Designing a nanobody against a nucleotidyltransferase-like protein

The target is a nucleotidyltransferase-like protein from Sulfurirhabdus autotrophica: MRERIAQLAARMIAQDGMQDYSLAKRKAARQLGVNEIHSLPGNREIEQAIRAYQDMYQKNDHLIQLQLLRKAAYSYMRLLEKFNPYLVGPVLNGSASWNSDVNIQLATENVKEVELFLLARKIPYQSAIKRIKVGIEQHEIPVYKLLEDGVVIELAVVSPSFMHAMPKASAGGEALERAKVCQVALLIEQVE

The starting nanobody, numbered sequentially along its chain: QVQLVESVGGLVQPGDSLRLSCAASGPTVRIKVYAWFRQVPGKEREFVSHINKDGSTNYADSVEGRFTISRDSAKRTVYLQMNTLAPEDTAAYYCAAGPIDTSQYEHVQWYASWGQGTLVTVSS

This is the structural model for those sequences.
Amino acid sequence: MRERIAQLAARMIAQDGMQDYSLAKRKAARQLGVNEIHSLPGNREIEQAIRAYQDMYQKNDHLIQLQLLRKAAYSYMRLLEKFNPYLVGPVLNGSASWNSDVNIQLATENVKEVELFLLARKIPYQSAIKRIKVGIEQHEIPVYKLLEDGVVIELAVVSPSFMHAMPKASAGGEALERAKVCQVALLIEQVE
Amino acid sequence: QVQLVESVGGLVQPGDSLRLSCAASGPTVRIKVYAWFRQVPGKEREFVSHINKDGSTNYADSVEGRFTISRDSAKRTVYLQMNTLAPEDTAAYYCAAGPIDTSQYEHVQWYASWGQGTLVTVSS
Repeated sequence: MRERIAQLAARMIAQDGMQDYSLAKRKAARQLGVNEIHSLPGNREIEQAIRAYQDMYQKNDHLIQLQLLRKAAYSYMRLLEKFNPYLVGPVLNGSASWNSDVNIQLATENVKEVELFLLARKIPYQSAIKRIKVGIEQHEIPVYKLLEDGVVIELAVVSPSFMHAMPKASAGGEALERAKVCQVALLIEQVE
Repeated sequence: QVQLVESVGGLVQPGDSLRLSCAASGPTVRIKVYAWFRQVPGKEREFVSHINKDGSTNYADSVEGRFTISRDSAKRTVYLQMNTLAPEDTAAYYCAAGPIDTSQYEHVQWYASWGQGTLVTVSS
């Protein structure tokens, strides 16, 4: 049952454009008649199912869309370089669907300077708050949402100490959890 | 890609009512806002009304009290009920959708998807 929920949730994300893993798996469980929360797959199980779905049914479209999202990310990371940008999430790890947001973390203490930078360049944005968990603590992170050619760019402003405390890819060569602009450039080049 | 298709508009007389519909297809779960805009040839697109996913609405001053925006989530359809039509309401009407809930709902830059437009003519 967990695997069936994961496959249906992955289809909702990859094909239908749903971005919230928790919402997708709860909707998938309801459609399959599962009422028990202990049957829900973890986020890594969902990521694996998304990649399997993309490989089986969407390979060319997935690669084209992923490349477009990574190029948009690269462009904004270059523009915002003074704020120490990192690409995170599905666009980095390759599980992005064609409607995925581009998630960029800006490592700076100066939230107001980010906003002033956007204003000075006349870049339209919508302010929001994103809630994230680190262990048992819940943190509220200021975000700025942009819309570029139909793509939502989400800029999350985090302290450098928060960024430094988060794990990154191990020395064992596992996938990156965050990427600097030079690493994103390499990802774009590898596909081409 | 979200696709939006407006109903056929029409030719009506002053004081008449007309209802436009806009059917959405594709990945509609990402839509946070729908809007109607209109355009008279030679002019920029003008905001008419919008509706958020939570059902909240706003209207341009020129149409408030006469026009009503609504949605049917089951049919993935947005409506514009236009009452007490006047010649100055003559325009091409466009349905629009965007992925961000924004206070800047009157500005076209927040709408990622657009219908092809439908002509409403109110005879003088």

All structures and binding effects here come from computation, not measurement.

1. Q: What do P99V and D101N do in the binder's CDR3? A: The modelled interface deteriorates sharply. Before the change, P99 rests against the target's L147 and V152, while binder D101 only grazes target Q126. The variant has no reliable pose, so its contacts cannot be read. The starting design stays.

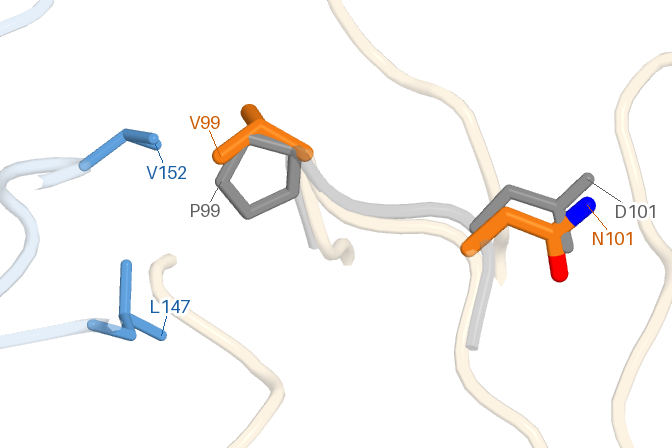
P99V and D101N beside target L147 and V152, with old side chains gray, new ones orange and target residues blue. Here and below, any dashes link polar atoms that lie close in one sampled model; some don't hold up in repeat predictions, and the text doesn't count them.

2. Q: How do Q104D and H107Y fare in CDR3? A: The modelled interface holds about level, and neither is kept. The shorter aspartate loses Q104's hydrogen bond to the backbone of target Y125, suggesting that this bond is dispensable. Position 107 makes no lasting contact with either side chain.

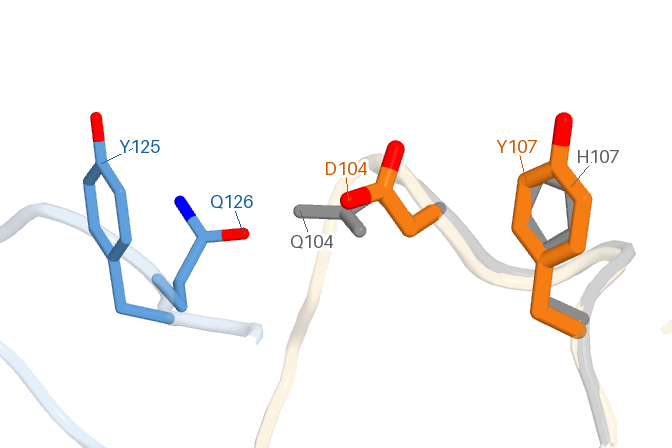
Q104D and H107Y with target Y125 and Q126.

3. Q: What about V29I in CDR1 with P99N in CDR3? A: Together they make the modelled interface much worse, and no dependable pose emerges. V29 has no steady contact to lose, whereas P99 lies on the target's L147 and V152. Polar asparagine may suit that greasy patch poorly, though the bulkier isoleucine could also matter.

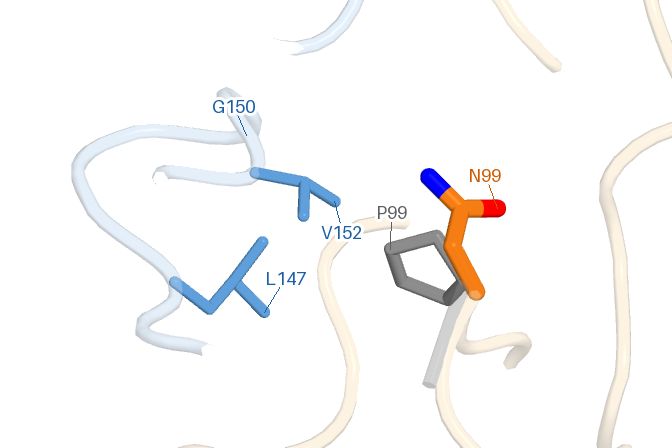
P99N laid onto the earlier pose, near target L147, G150 and V152.

4. Q: What follows from R30H in CDR1, plus D101Y and Y111I in CDR3? A: The modelled interface deteriorates badly, leaving the pose uncertain. In the starting design, R30 packs against target N99, hydrogen bonds to its backbone and forms a salt bridge with target D101. The other two binder residues only brush the target. Losing arginine's reach and charge is a plausible cause, but it is not isolated.

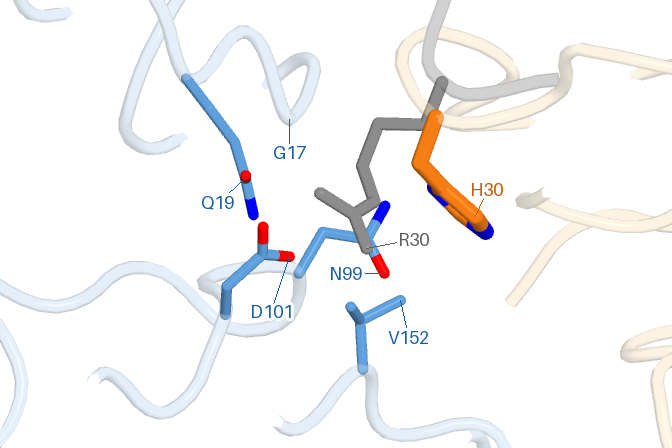
R30H laid onto the earlier pose, with target G17, Q19, N99, D101 and V152.

5. Q: What if CDR1 takes P27R and R30G? A: The modelled interface deteriorates. R27 lies against target W98, where the proline lay against N99, and binder V29 also reaches W98. G30 merely skims target N99, with the hydrogen bond and salt bridge gone. An arginine at 27 apparently cannot stand in for the one at 30.

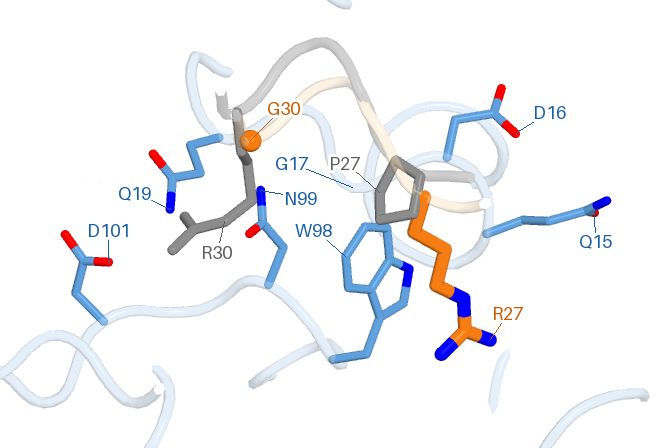
R30G and P27R among target Q15, D16, G17, Q19, W98, N99 and D101.

6. Q: How does R30N do alongside A112L in CDR3? A: The result is a poorer modelled interface. N30 hydrogen bonds to the backbone of target G17 and packs against Q19, but gives up the arginine's contacts, and binder P27 leaves target N99. L112 settles onto the target's L147 and G150, which alanine hardly reaches. The CDR1 losses seem to outweigh that packing.

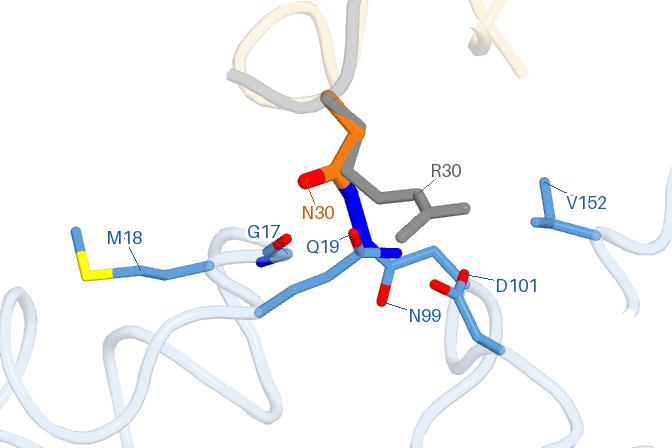
R30N with target G17, M18, Q19, N99, D101 and V152.

7. Q: What comes of V33M in CDR1, with T102V and Y105P in CDR3? A: The modelled interface improves, making this the best design so far. Valine is threonine's size but nonpolar, and position 102 trades a hydrogen bond with target Q126 for packing against it. Binder Q104 loses its bond to target Y125. Positions 33 and 105 have no steady target contact before or after, though they might shape the loops. All three changes carry forward, with the credit unresolved.

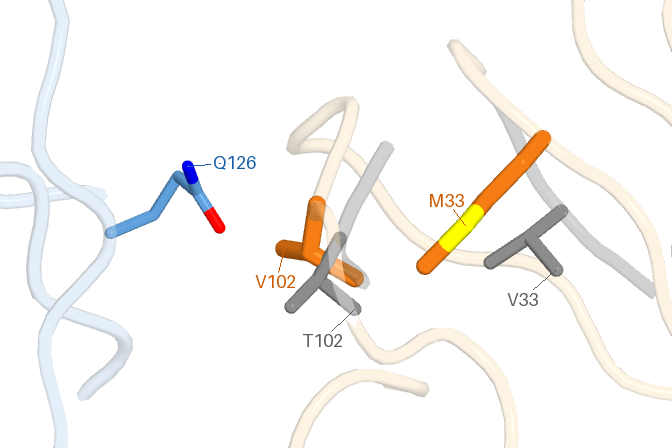
T102V and V33M, shown with target Q126.

8. Q: On this new base, what do R30H and P99W do? A: They bring a steep deterioration in the modelled interface, and no trustworthy pose. In the best design so far, R30 packs against target N99, and P99 against target L147 and V152. Histidine may be too short for the first site, or tryptophan too large for the second.

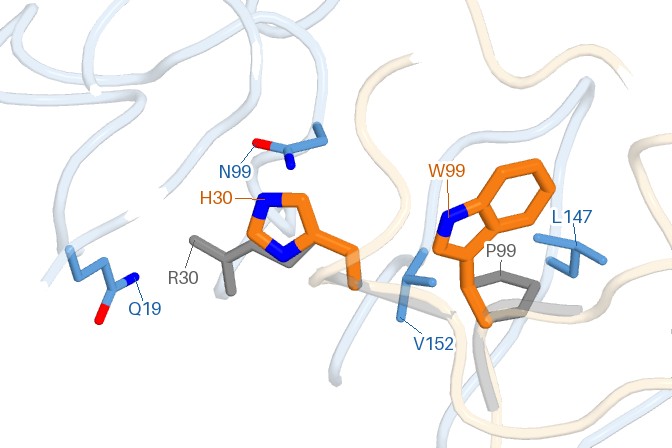
R30H and P99W laid onto the earlier pose, with target Q19, N99, L147 and V152.

9. Q: And V29G, P99L and S103D together? A: The modelled interface is essentially unchanged, so none is adopted here. G29 forms a backbone-to-backbone hydrogen bond with target D16, which valine only skims. L99 keeps target V152 but loses L147, and binder A112 gains L147 as W110 loses it. D103 preserves both of serine's hydrogen bonds to target Q126 and adds packing. Proline is therefore not essential at 99, at least in this combination.

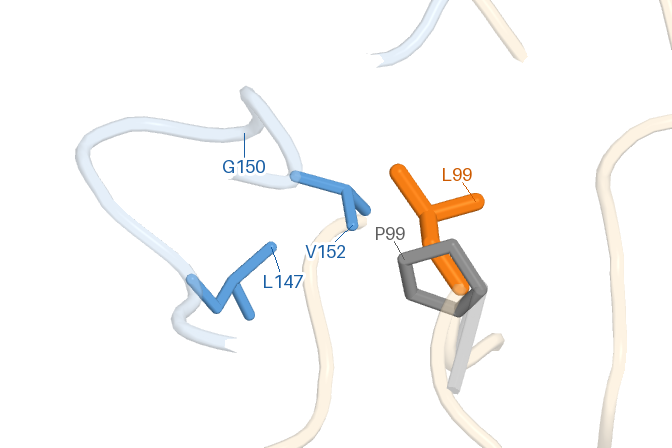
P99L beside target L147, G150 and V152.

10. Q: What is the effect of R30E with W110F in CDR3? A: The modelled interface deteriorates. E30, opposite in charge to arginine, loses target N99 and finds no stable partner. The smaller ring of F110 still covers the target's P124 and Y125 but misses L147, and binder V102 slips off target Q126. New packing by binder V29, I100 and H107, on target W98, L146 and P124 respectively, evidently fails to compensate.

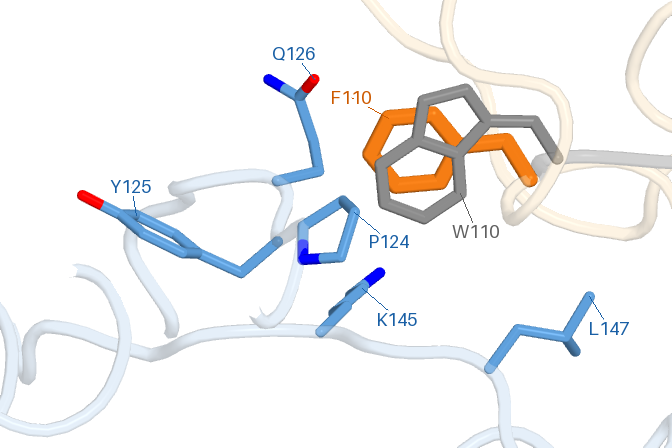
W110F with target P124, Y125, Q126, K145 and L147.

11. Q: How about P27G in CDR1 and Q109F in CDR3? A: Little changes in the modelled interface, and the pair is set aside. Glycine gives up proline's packing on target W98, only brushing it and N99. Phenylalanine keeps glutamine's contact with target P124 and extends to the nonpolar L147. The loss and gain may cancel, or both may be minor.

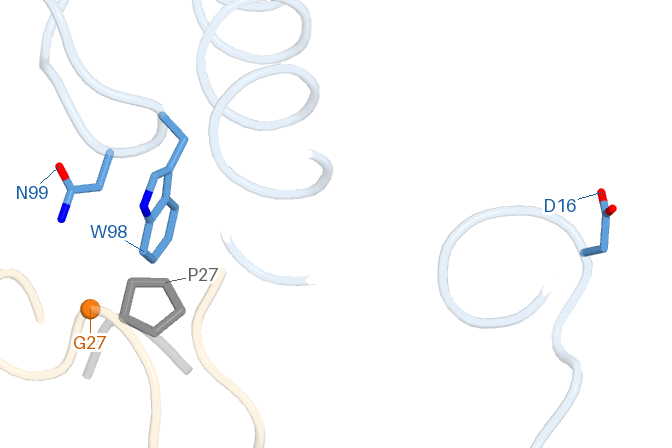
P27G near target D16, W98 and N99.

12. Q: Where do P27I, R30T and Y111L lead? A: To a far poorer modelled interface, with no credible pose. Beforehand, P27 and R30 lie against the target's W98 and N99, while Y111 scarcely meets L147. Replacing R30 is again a suspect, although this step cannot separate the three changes.

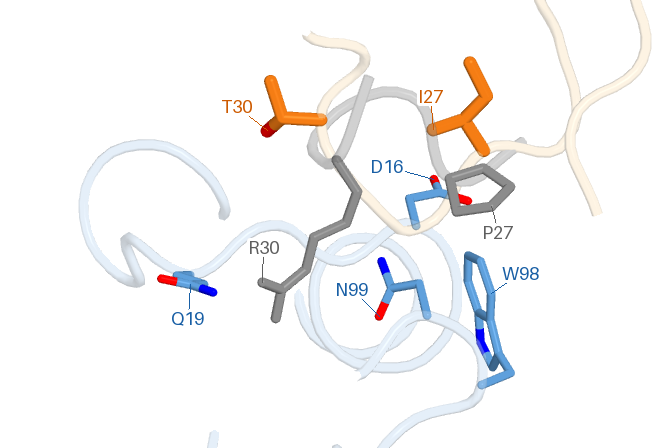
R30T and P27I laid onto the earlier pose, with target D16, Q19, W98 and N99.

13. Q: What happens with R30P and S103G? A: The modelled interface deteriorates severely, and the binder cannot be placed with confidence. Proline removes the long side chain that packs on target N99 and constrains the CDR1 backbone. Glycine removes the hydroxyl that bonds to target Q126 and may loosen CDR3. Either loop could be responsible.

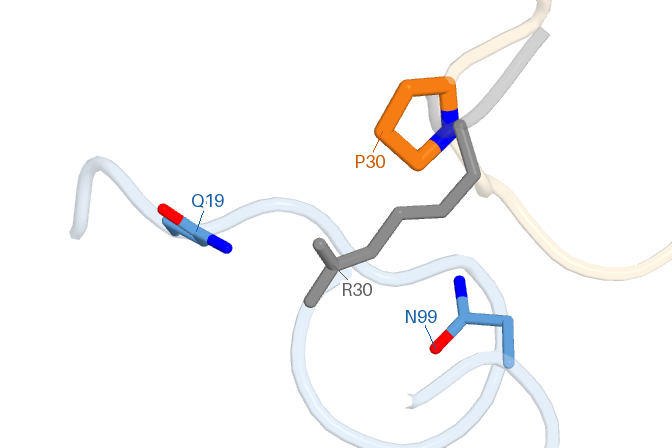
R30P laid onto the earlier pose, near target Q19 and N99.

14. Q: What do the aromatic changes P27Y and S103F bring? A: A large deterioration in the modelled interface. Y27 packs on target W98, as proline does. F103 keeps the backbone hydrogen bond to target Q126 and packs against it, but cannot make the side-chain bond. That bond may matter, since it survives with aspartate in step 9, but the contacts alone do not explain so big a drop.

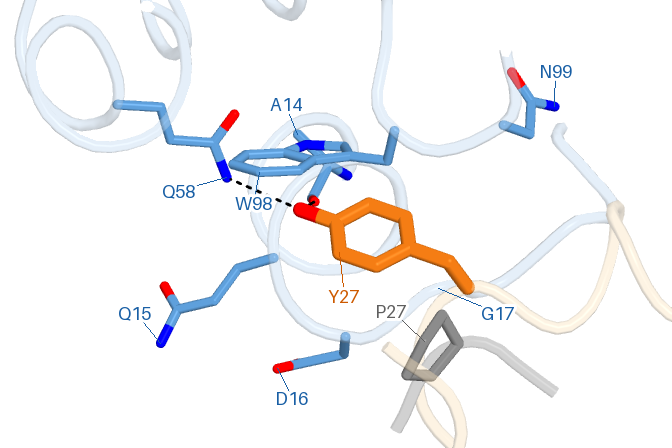
P27Y among target A14, Q15, D16, G17, Q58, W98 and N99.

15. Q: How does V29G fare when paired with A112V? A: The modelled interface improves, and both changes join the best design so far. Like valine, G29 lightly touches target D16, G17 and M18, and it now brushes Q19 too. V112 packs against the target's L147 and G150, where alanine only grazes G150. Extra nonpolar packing is a reasonable explanation, and glycine may let CDR1 settle, but neither is tested alone.

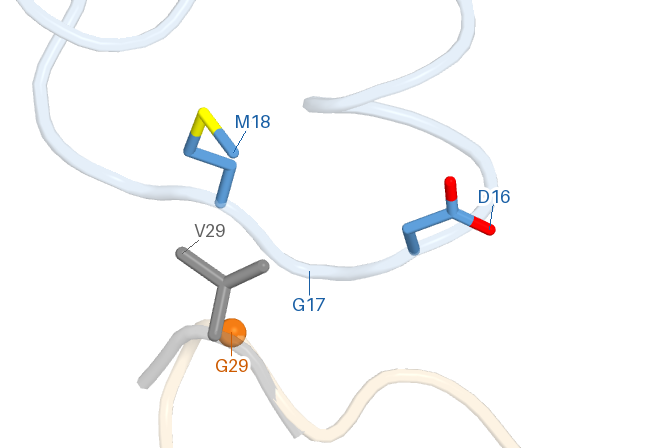
V29G beside target D16, G17 and M18.

16. Q: What do G29S and Q109E do from there? A: They leave the modelled interface worse. S29 still skims target G17 and M18 but loses D16 and Q19. E109 abandons glutamine's packing on target P124 and only just reaches L147. A charge may be unwelcome beside these nonpolar residues, and a side chain at 29 may hinder the loop's approach.

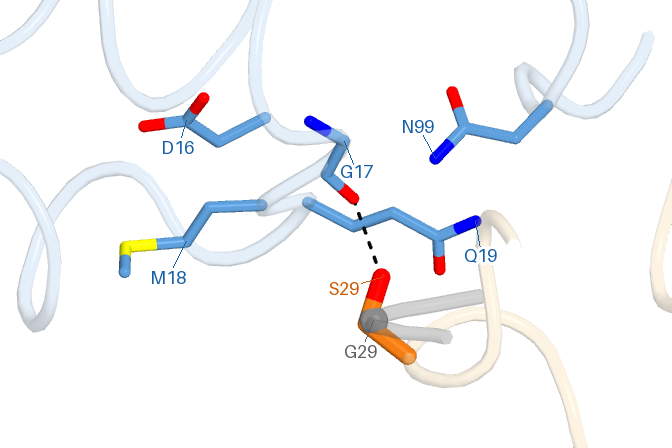
G29S with target D16, G17, M18, Q19 and N99.

17. Q: What if G29V and V102T restore two starting residues? A: The modelled interface deteriorates. V29 loses glycine's light contacts with target D16 through Q19, and T102 returns from packing on target Q126 to hydrogen bonding with it. At least one of G29 and V102 therefore appears to help, and both stay.

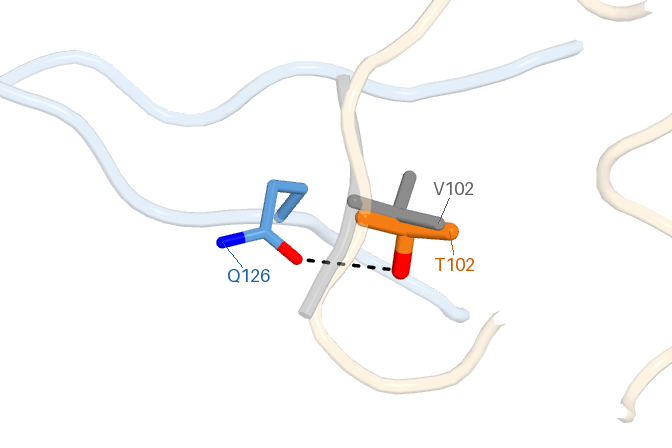
V102T beside target Q126.

The best design overall comes from step 15 and carries V29G, V33M, T102V, Y105P and A112V. Its modelled interface is far better than the starting one, though the prediction is only moderately confident.

Its sequence is: QVQLVESVGGLVQPGDSLRLSCAASGPTGRIKMYAWFRQVPGKEREFVSHINKDGSTNYADSVEGRFTISRDSAKRTVYLQMNTLAPEDTAAYYCAAGPIDVSQPEHVQWYVSWGQGTLVTVSS

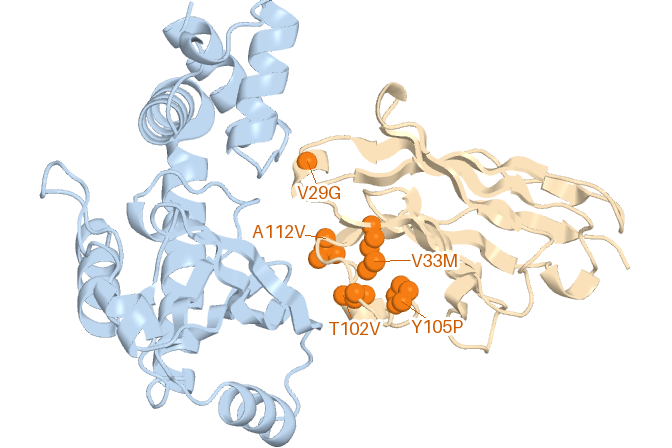
The final complex, with the target pale blue, the binder pale orange and side chains that differ from the start as orange spheres.

What does this target want from a binder? The predictions favor a largely nonpolar CDR3 surface over its strands and neighboring loops. Binder P99 covers target L147 and V152, I100 covers Q126, K145 and V152, and W110 spans P124, Y125 and L147. V112 adds packing on target L147 and G150, and an uncharged residue at 109 rests on P124. At target Q126, the favored pairing is V102 for packing and a small hydrogen-bonding side chain at 103.

In CDR1, the predictions favor glycine at 29 and arginine at 30. In the final model, R30 packs on target Q19 and N99 and hydrogen bonds to the backbones of G17 and G150. Binder P27 rests on target W98, and K32 bonds to target Q19.

The predictions argue most consistently against replacing R30, since every variant that does so fares worse. They also discourage valine, asparagine or tryptophan at 99, glycine or phenylalanine at 103, tyrosine at 27, glutamate at 109 and a smaller ring at 110. Each of these appears only alongside other changes, so the individual effects remain inferences.